# An antibody Fv against a STAS/SEC14 domain-containing protein

Target, a STAS/SEC14 domain-containing protein: MSLHELPFAKIIILREDIAEVMINDGVEMDVNMVGQYHDFLLSHLRAPFSLLVNKVNSYTYNFDAQQKLATLKEINVMAVVAYNRATILSTETLASYPRDERWNLKVFLNRSDAMAWLLSKQGVCSIASAYARLTGQQDTR

Starting Fv, with heavy chain (HC) and light chain (LC) each numbered sequentially: VH: QVQLVQSGAEVKKPGSSVKVSCKASGYTLIMKEMHWVRQAPGQGLEWMGWIDPTFGLIQYNEKFKGRVTITADKSTSTAYMELSSLRSEDTAVYYCARWTLSSNYWGQGTTVTVSS VL: DIQMTQSPSSLSASVGDRVTITCKASQNVGSILAWYQQKPGKAPKSLISSASRLQSGVPSRFSGSGSGTDFTLTISSLQPEDFATYFCQQDFSFYITFGQGTKVEIK

In silico complex, binder last:
């Protein structure tokens, strides 16, 4: 378990394949920040990995960042922790953006439930399923 | 333009259950969050609980002691509220409501009368 | 839970009067506060959202103000159709709460 700071976020590596993400208060995420965030995940985690997105702070994404966010094939599931209704509504809007693949995402009202769900899902991701996501094939030849 | 249409009035005996439906109509592809509120005769509004089917979230007012169950059917855009172990003090008008950051929609209300 | 306290619980007024109703939240709700009008036998009607945003079709004599914990609904010149009960509501938290209501009656 190790804490890392980006200019716009704190990221805790909880396990080789699990990270907790907290964007700093008042940040407007742009495409460069999303790129830095994705590069960090790829360089510090073993794929497939899962994310605990802990929304303790208020932050936004500009239009281009919303389209690019969490498009990594290496992401298994995301557990989002929300602390008010505005966060749930904004997360729903963000998750509804058209993407090549929809996010495997669930929203929770407290961190402990989010963590329990995330741990239950990270152990069920099969090698065949992860391989198909990385290669675009369902057959594992 | 969202419209919420609730099921009709019900008369129930103490100890029984009631299930009120709330169908959303207008342009929508996805069942959204739904709140349930009741109002006893001459009384204020009492929030009962909420469901967000998109994320599978459910919250209940603890005052109902586990007697309330809120569900949703995405295929029919219908939410349900079931209140069990009915008592005379559960006599009220029951409303469904959808509250967004910009707009608030309410159903017409369903009168539930609990009498022996 | 965030408690919402309205004042007064009832008032009597004449057509043409200026009416002021207050709502106090036990915790900061920012501007996430709504006002409703309710007449007997009817569902609540939304008047104001986000503390001050007048809803479509609501007469301009209605206005809302405030932020944080203290909020006010004002009717600048009371009309015969305005005799009703008024409620405030916060939906900032996951537990939604309402004020107890303010009944506005004909003097």
């Amino acid at each position: 378990m190790s804490l890392h700071e980006l200019p716009f976020a704190k990221i805790i590596i909880l396990r080789e394949d699990i990270a907790e993400v907290m964007i700093n208060d008042g940040v407007e995420m742009d495409v460069n920040m999303v790129g830095q965030y994705h590069d960090f995940l790829l360089s510090h985690l073993r794929a497939p990995f899962s994310l605990l997105v802990n929304k303790v702070n208020s932050y936004t994404y500009n239009f281009d960042a919303q389209q690019k966010l969490a498009t990594l094939k290496e992401i298994n599931v995301m557990a989002v922790v929300a602390y008010n209704r505005a966060t749930i509504l904004s997360t729903e809007t963000l998750a509804s953006y058209p993407r090549d693949e929809r996010w495997n995402l669930k929203v929770f009202l407290n961190r402990s439930d989010a963590m329990a769900w995330l741990l239950s899902k990270q152990g069920v991701c099969s090698i065949a399923s992860a391989y198909a996501r990385l290669t675009g094939q369902q057959d594992t030849r | 333009q969202v419209q919420l249409v609730q099921s009709g009035a019900e008369v129930k005996k103490p100890g029984s259950s009631v299930k009120v439906s709330c169908k959303a109509s207008g342009y929508t592809l996805i069942m959204k969050e739904m709140h349930w509120v009741r109002q006893a005769p001459g009384q204020g509004l009492e929030w009962m609980g909420w469901i967000d089917p998109t994320f599978g979230l459910i919250q209940y007012n603890e005052k109902f002691k586990g007697r309330v169950t809120i569900t949703a059917d995405k295929s029919t855009s219908t939410a349900y509220m079931e209140l069990s172990s009915l008592r005379s003090e559960d006599t009220a008008v029951y409303y469904c409501a959808r509250w967004t950051l910009s707009s608030n929609y309410w159903g017409q209300g369903t009168t539930v009368t609990v009498s022996s | 839970d965030i408690q919402m306290t309205q004042s007064p619980s009832s008032l009597s007024a004449s057509v043409g009067d200026r009416v002021t109703i207050t709502c106090k939240a036990s915790q900061n709700v920012g501007s996430i506060l709504a006002w409703y009008q309710q007449k007997p036998g009817k569902a609540p009607k939304s008047l104001i959202s986000s503390a001050s945003r007048l809803q479509s079709g609501v007469p301009s004599r209605f206005s809302g103000s405030g932020s944080g914990t203290d909020f006010t609904l004002t009717i600048s010149s009371l009309q015969p159709e305005d005799f009703a009960t008024y409620f405030c509501q916060q939906d900032f938290s996951f537990y939604i709460t309402f004020g107890q209501g303010t009944k506005v009656e004909i003097k």

All structures and outcomes here are computed predictions, not assay results.

## CDR-H2 beside target Glu92

The first mutant is HC Phe55Trp + LC Ser93Asn. HC Phe55 lies against target Ile88, Thr91, Glu92, Leu105 and Val107, while LC Ser93 only grazes target Arg85. The pair is predicted to bind more tightly and becomes the running best. HC Trp55 gives up target Ile88 and Thr91 but reaches Lys106, and LC Asn93 makes no lasting contact. Target Arg85 gains contact with HC Trp50 and loses backbone hydrogen bonds with LC Asp91 and Phe92. The larger ring may cover the target's strand better, though neither mutation is tested alone.

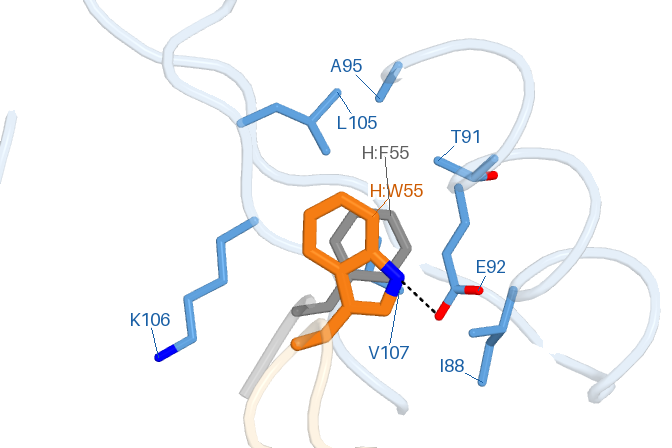
HC Phe55Trp with target Ile88, Glu92 and Leu105 to Val107, with the old side chain gray, the new one orange and the target blue. These views use one predicted model apiece and draw its polar contacts as dashes; the text counts only contacts that most of the models share.

HC Asp52Val removes a negative charge close to target Glu92. Predicted binding is about the same, so the running best stands. Val52 has no persistent target contact, and HC Thr54 stops resting against Glu92. Any relief from repulsion may be small or offset by that loss.

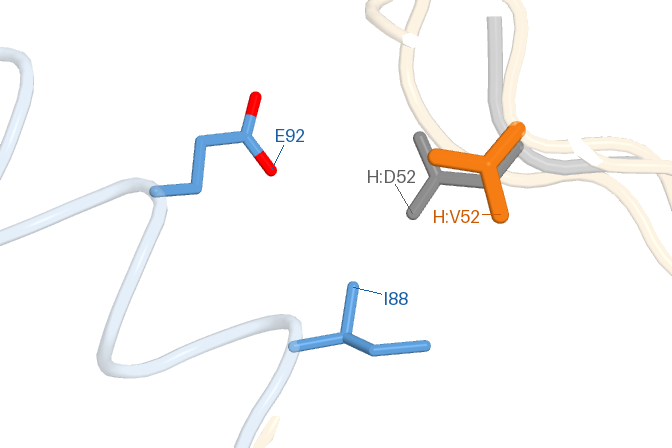
HC Asp52Val with target Ile88 and Glu92.

## The heavy chain along the target helix

HC Glu33Ala replaces a residue that forms a salt bridge with target Arg85. This mutant is predicted to bind much more weakly, and the model cannot place it reliably. Alanine has neither the charge nor the reach to pair with arginine, which probably explains the drop.

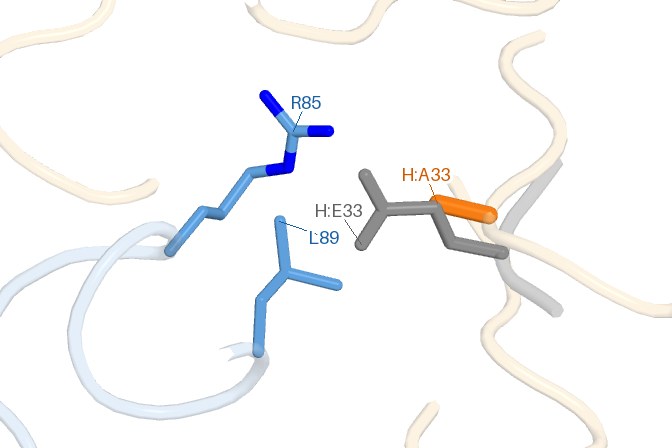
HC Glu33Ala laid onto the earlier design's pose, with target Arg85 and Leu89.

HC Thr54 touches target Glu92 and hydrogen-bonds to it. With HC Thr54Gly, the prediction is weaker binding. Glycine loses both interactions and may loosen the loop, and a new contact between HC Leu101 and target Ser90 apparently does not compensate.

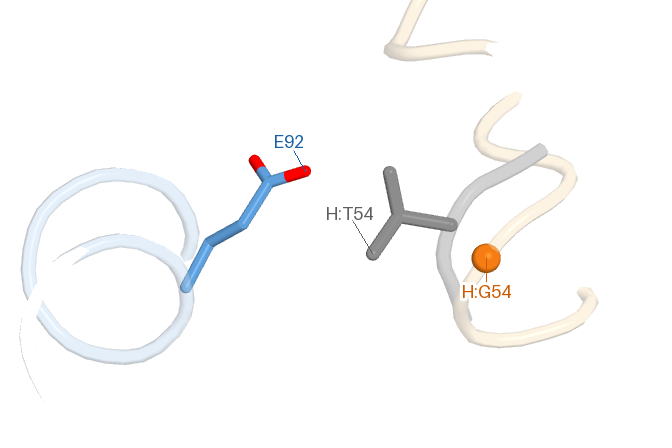
HC Thr54Gly with target Glu92.

HC Trp99His changes a residue with a backbone hydrogen bond to target Arg85. It is predicted to bind more weakly. The bond survives, so the contacts don't explain the result; perhaps the large ring supports the surrounding loops.

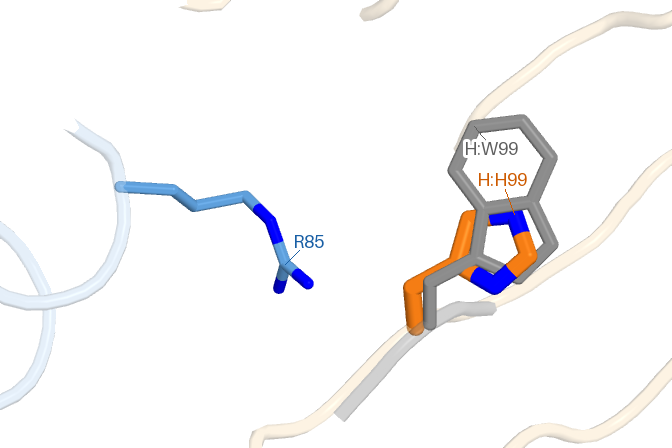
HC Trp99His with target Arg85.

## CDR-L3, CDR-H2 and their neighbors

LC Phe94 nestles among target Ala82, Tyr83, Asn84, Arg85, Ile88 and Leu109. LC Phe94Tyr is predicted to bind far more weakly, with no trustworthy placement. Since tyrosine adds only a hydroxyl, the pocket likely lacks either room or a hydrogen-bond partner for it.

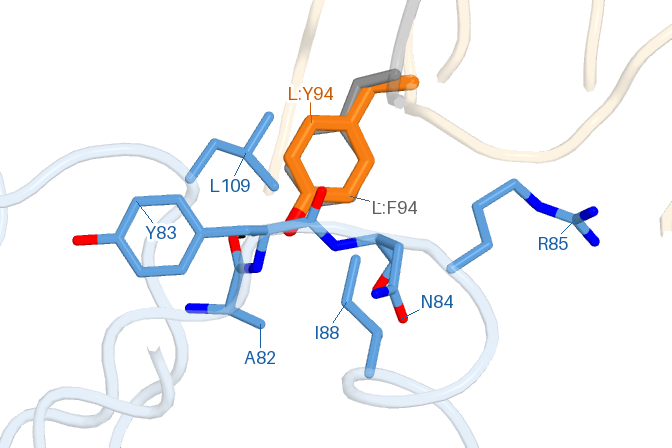
LC Phe94Tyr with target Ala82 to Arg85, Ile88 and Leu109.

HC Leu57Ser alters a side chain resting on target Val107 and Leu109. Predicted binding weakens sharply, and the complex becomes uncertain. A small polar serine is probably poor cover for these hydrophobic residues.

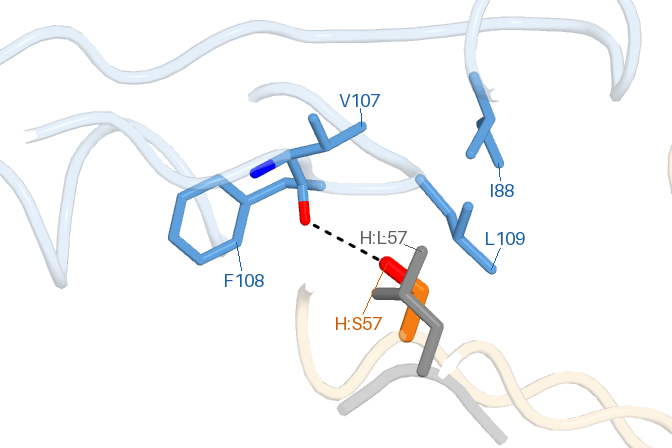
HC Leu57Ser with target Ile88 and Val107 to Leu109.

Next is HC Gln59Arg + LC Phe94Ile. HC Gln59 touches target Leu109, which also borders the pocket holding LC Phe94. The double mutant is predicted to bind much more weakly and has no reliable docked position. Losing the flat ring could be responsible, as could adding a charge beside a leucine, and the two effects cannot be separated.

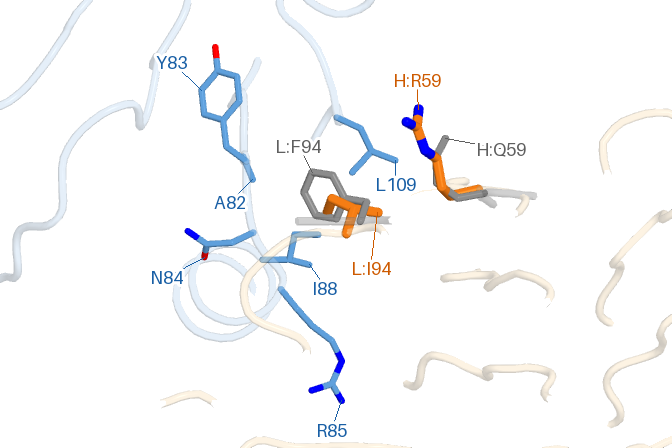
HC Gln59Arg + LC Phe94Ile with target Ala82 to Arg85, Ile88 and Leu109.

LC Ile96Phe enlarges a residue that just brushes target Arg85. The model predicts weaker binding. LC Phe96 does press against the arginine, but HC His35 and Trp50 lose their packing with it. The ring seems to displace useful contacts in an already full site.

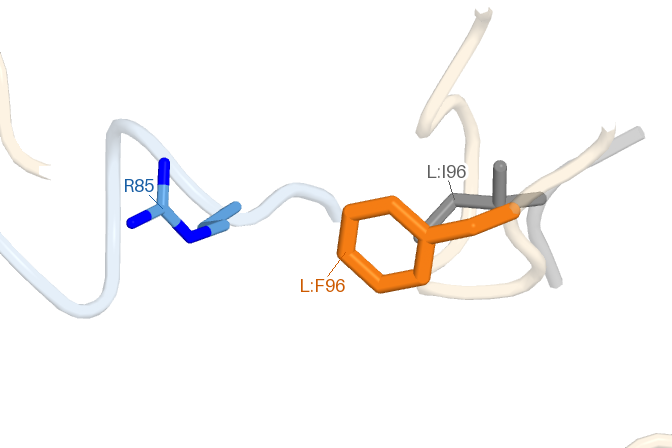
LC Ile96Phe with target Arg85.

HC Thr54Asp returns to the threonine that hydrogen-bonds to target Glu92. It too is predicted to bind more weakly, and its placement is doubtful. Like glycine, aspartate lacks the donor hydroxyl, and it may also repel the glutamate.

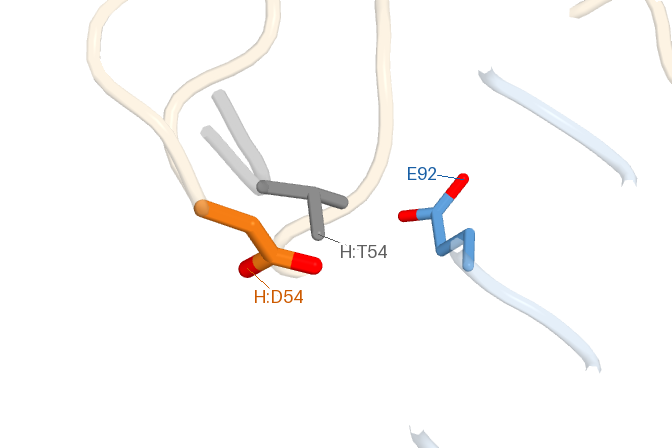
HC Thr54Asp with target Glu92.

HC Leu57Trp puts a large ring where leucine meets target Val107 and Leu109. Much weaker binding is predicted, without a dependable model of the complex. Taken with the serine result, this suggests that the site needs the right size as well as hydrophobicity.

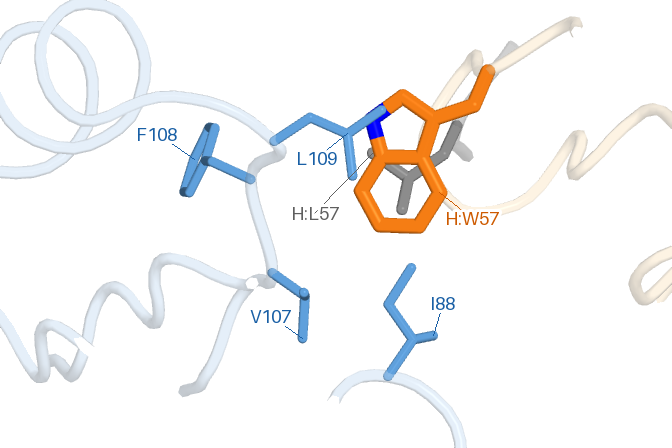
HC Leu57Trp with target Ile88 and Val107 to Leu109.

HC Leu101Arg + LC Phe94Tyr changes both the leucine lying on target Leu89 and the ring in the pocket by target Ile88. The combination is predicted to bind far more weakly and cannot be placed with confidence. LC Phe94Tyr does that alone, so we learn little about HC Arg101.

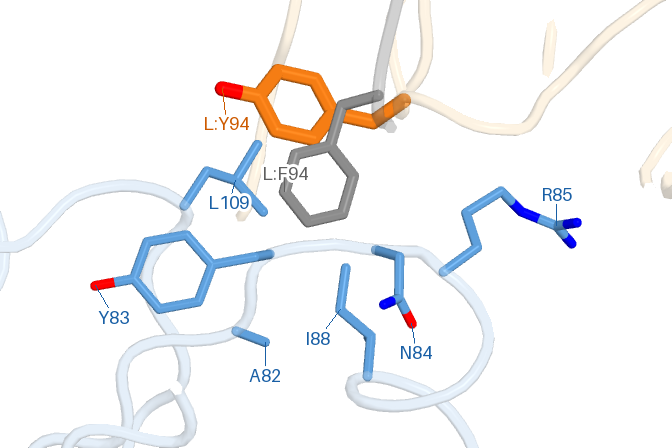
LC Phe94Tyr with target Ala82 to Arg85, Ile88 and Leu109.

## Around target Lys106, Arg85 and Leu89

HC Gly56Asp adds a side chain at a position with no regular target contact. This mutant is predicted to bind more tightly and is the new running best. Asp56 comes just within reach of target Lys106. Opposite charges may help here, although the contact is faint and no salt bridge is seen.

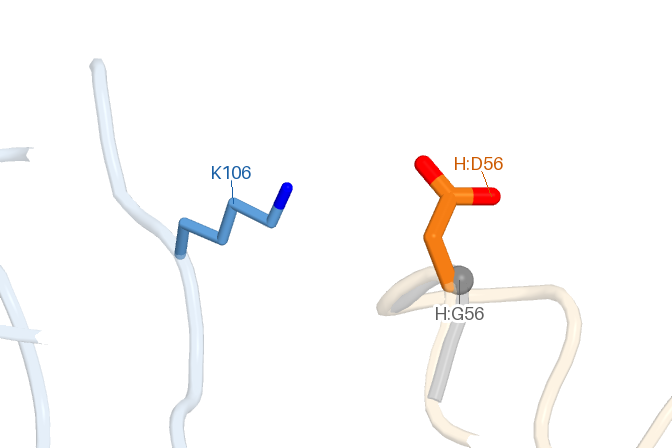
HC Gly56Asp with target Lys106.

HC Glu33Ala + HC Trp99Phe involves two partners of target Arg85, the salt-bridging glutamate and the backbone-bonded tryptophan. Predicted binding is weaker than for the running best. HC Phe99 keeps the backbone bond, while HC Ala33 is out of contact, again pointing to the salt bridge. The drop is milder than for Glu33Ala alone, but HC Asp56 is now present too, so Phe99 cannot be credited.

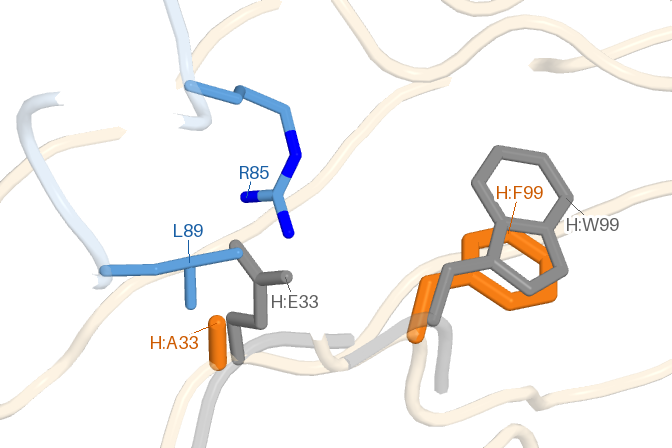
HC Glu33Ala + HC Trp99Phe with target Arg85 and Leu89.

LC Phe94Met puts a flexible chain in place of the ring that reaches from target Ala82 to Leu109. It is predicted to bind more weakly. Methionine retains target Tyr83, Asn84, Ile88 and Leu109 but misses Ala82 and Arg85. It appears to suit the pocket better than tyrosine, without filling it as phenylalanine does.

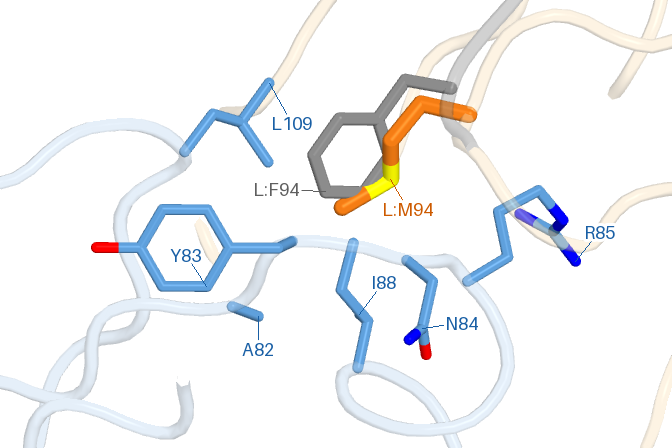
LC Phe94Met with target Ala82 to Arg85, Ile88 and Leu109.

HC Met31Asn changes a CDR-H1 residue that has no stable hold on the target. Tighter binding is predicted, making this the running best. Asn31 sits against target Leu89 and hydrogen-bonds to its backbone and to Glu92. New contacts also form between HC Ile30 and target Ser96, HC Glu33 and target Leu89, and HC Leu101 and target Ser90. Meanwhile, target Glu92 loses a salt bridge with HC Lys32 and its hydrogen bond with HC Thr54. The short amide probably lets the loop settle against the helix, outweighing those losses.

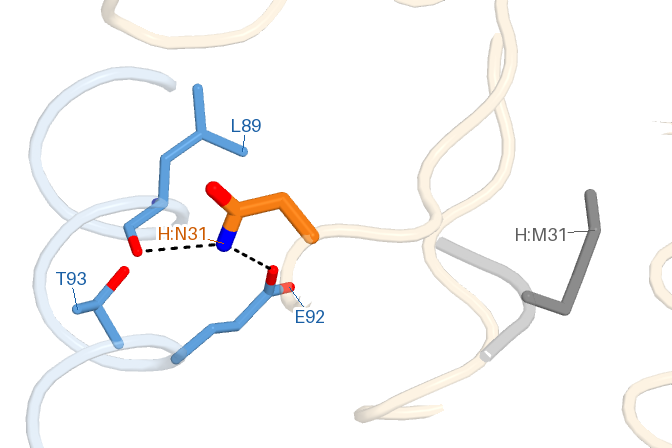
HC Met31Asn with target Leu89, Glu92 and Thr93, with the old binder laid onto the new pose.

## The resulting interface

The best design overall carries HC Met31Asn + HC Phe55Trp + HC Gly56Asp + LC Ser93Asn. It is predicted to bind much more tightly than the start, with moderate confidence in the modelled interface.

Final Fv: VH: QVQLVQSGAEVKKPGSSVKVSCKASGYTLINKEMHWVRQAPGQGLEWMGWIDPTWDLIQYNEKFKGRVTITADKSTSTAYMELSSLRSEDTAVYYCARWTLSSNYWGQGTTVTVSS VL: DIQMTQSPSSLSASVGDRVTITCKASQNVGSILAWYQQKPGKAPKSLISSASRLQSGVPSRFSGSGSGTDFTLTISSLQPEDFATYFCQQDFNFYITFGQGTKVEIK

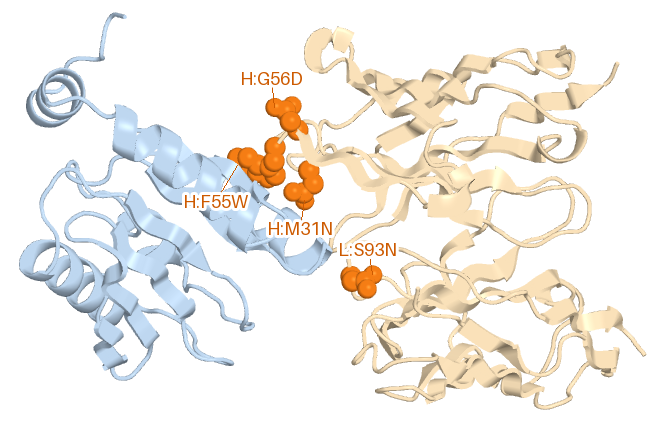
The final complex, with the target pale blue, the binder pale orange and the side chains that differ from the start as orange spheres.

## What this target wants from a binder

At target Arg85, the predictions favor an acidic partner at HC 33, in a site shared with HC His35, HC Trp50 and LC Asp91. They prefer tryptophan to histidine at HC 99, and isoleucine to the bulkier phenylalanine at LC 96.

Around target Ile88 and Leu109, they favor closely fitted hydrophobic side chains: phenylalanine at LC 94 and leucine at HC 57. Along the strand from target Leu105 to Val107, they favor an acid at HC 56 and, tested only alongside LC Asn93, tryptophan at HC 55.

By target Leu89 and Glu92, they favor short, neutral hydrogen-bond donors, namely asparagine at HC 31 and threonine at HC 54, although the threonine's bond is absent from the final model. Removing the charge at HC 52 brings no predicted gain.

The predictions argue against glycine or an acid at HC 54, and most strongly against stripping the charge from HC 33, adding a hydroxyl to the LC 94 ring, or making HC 57 either small and polar or very bulky.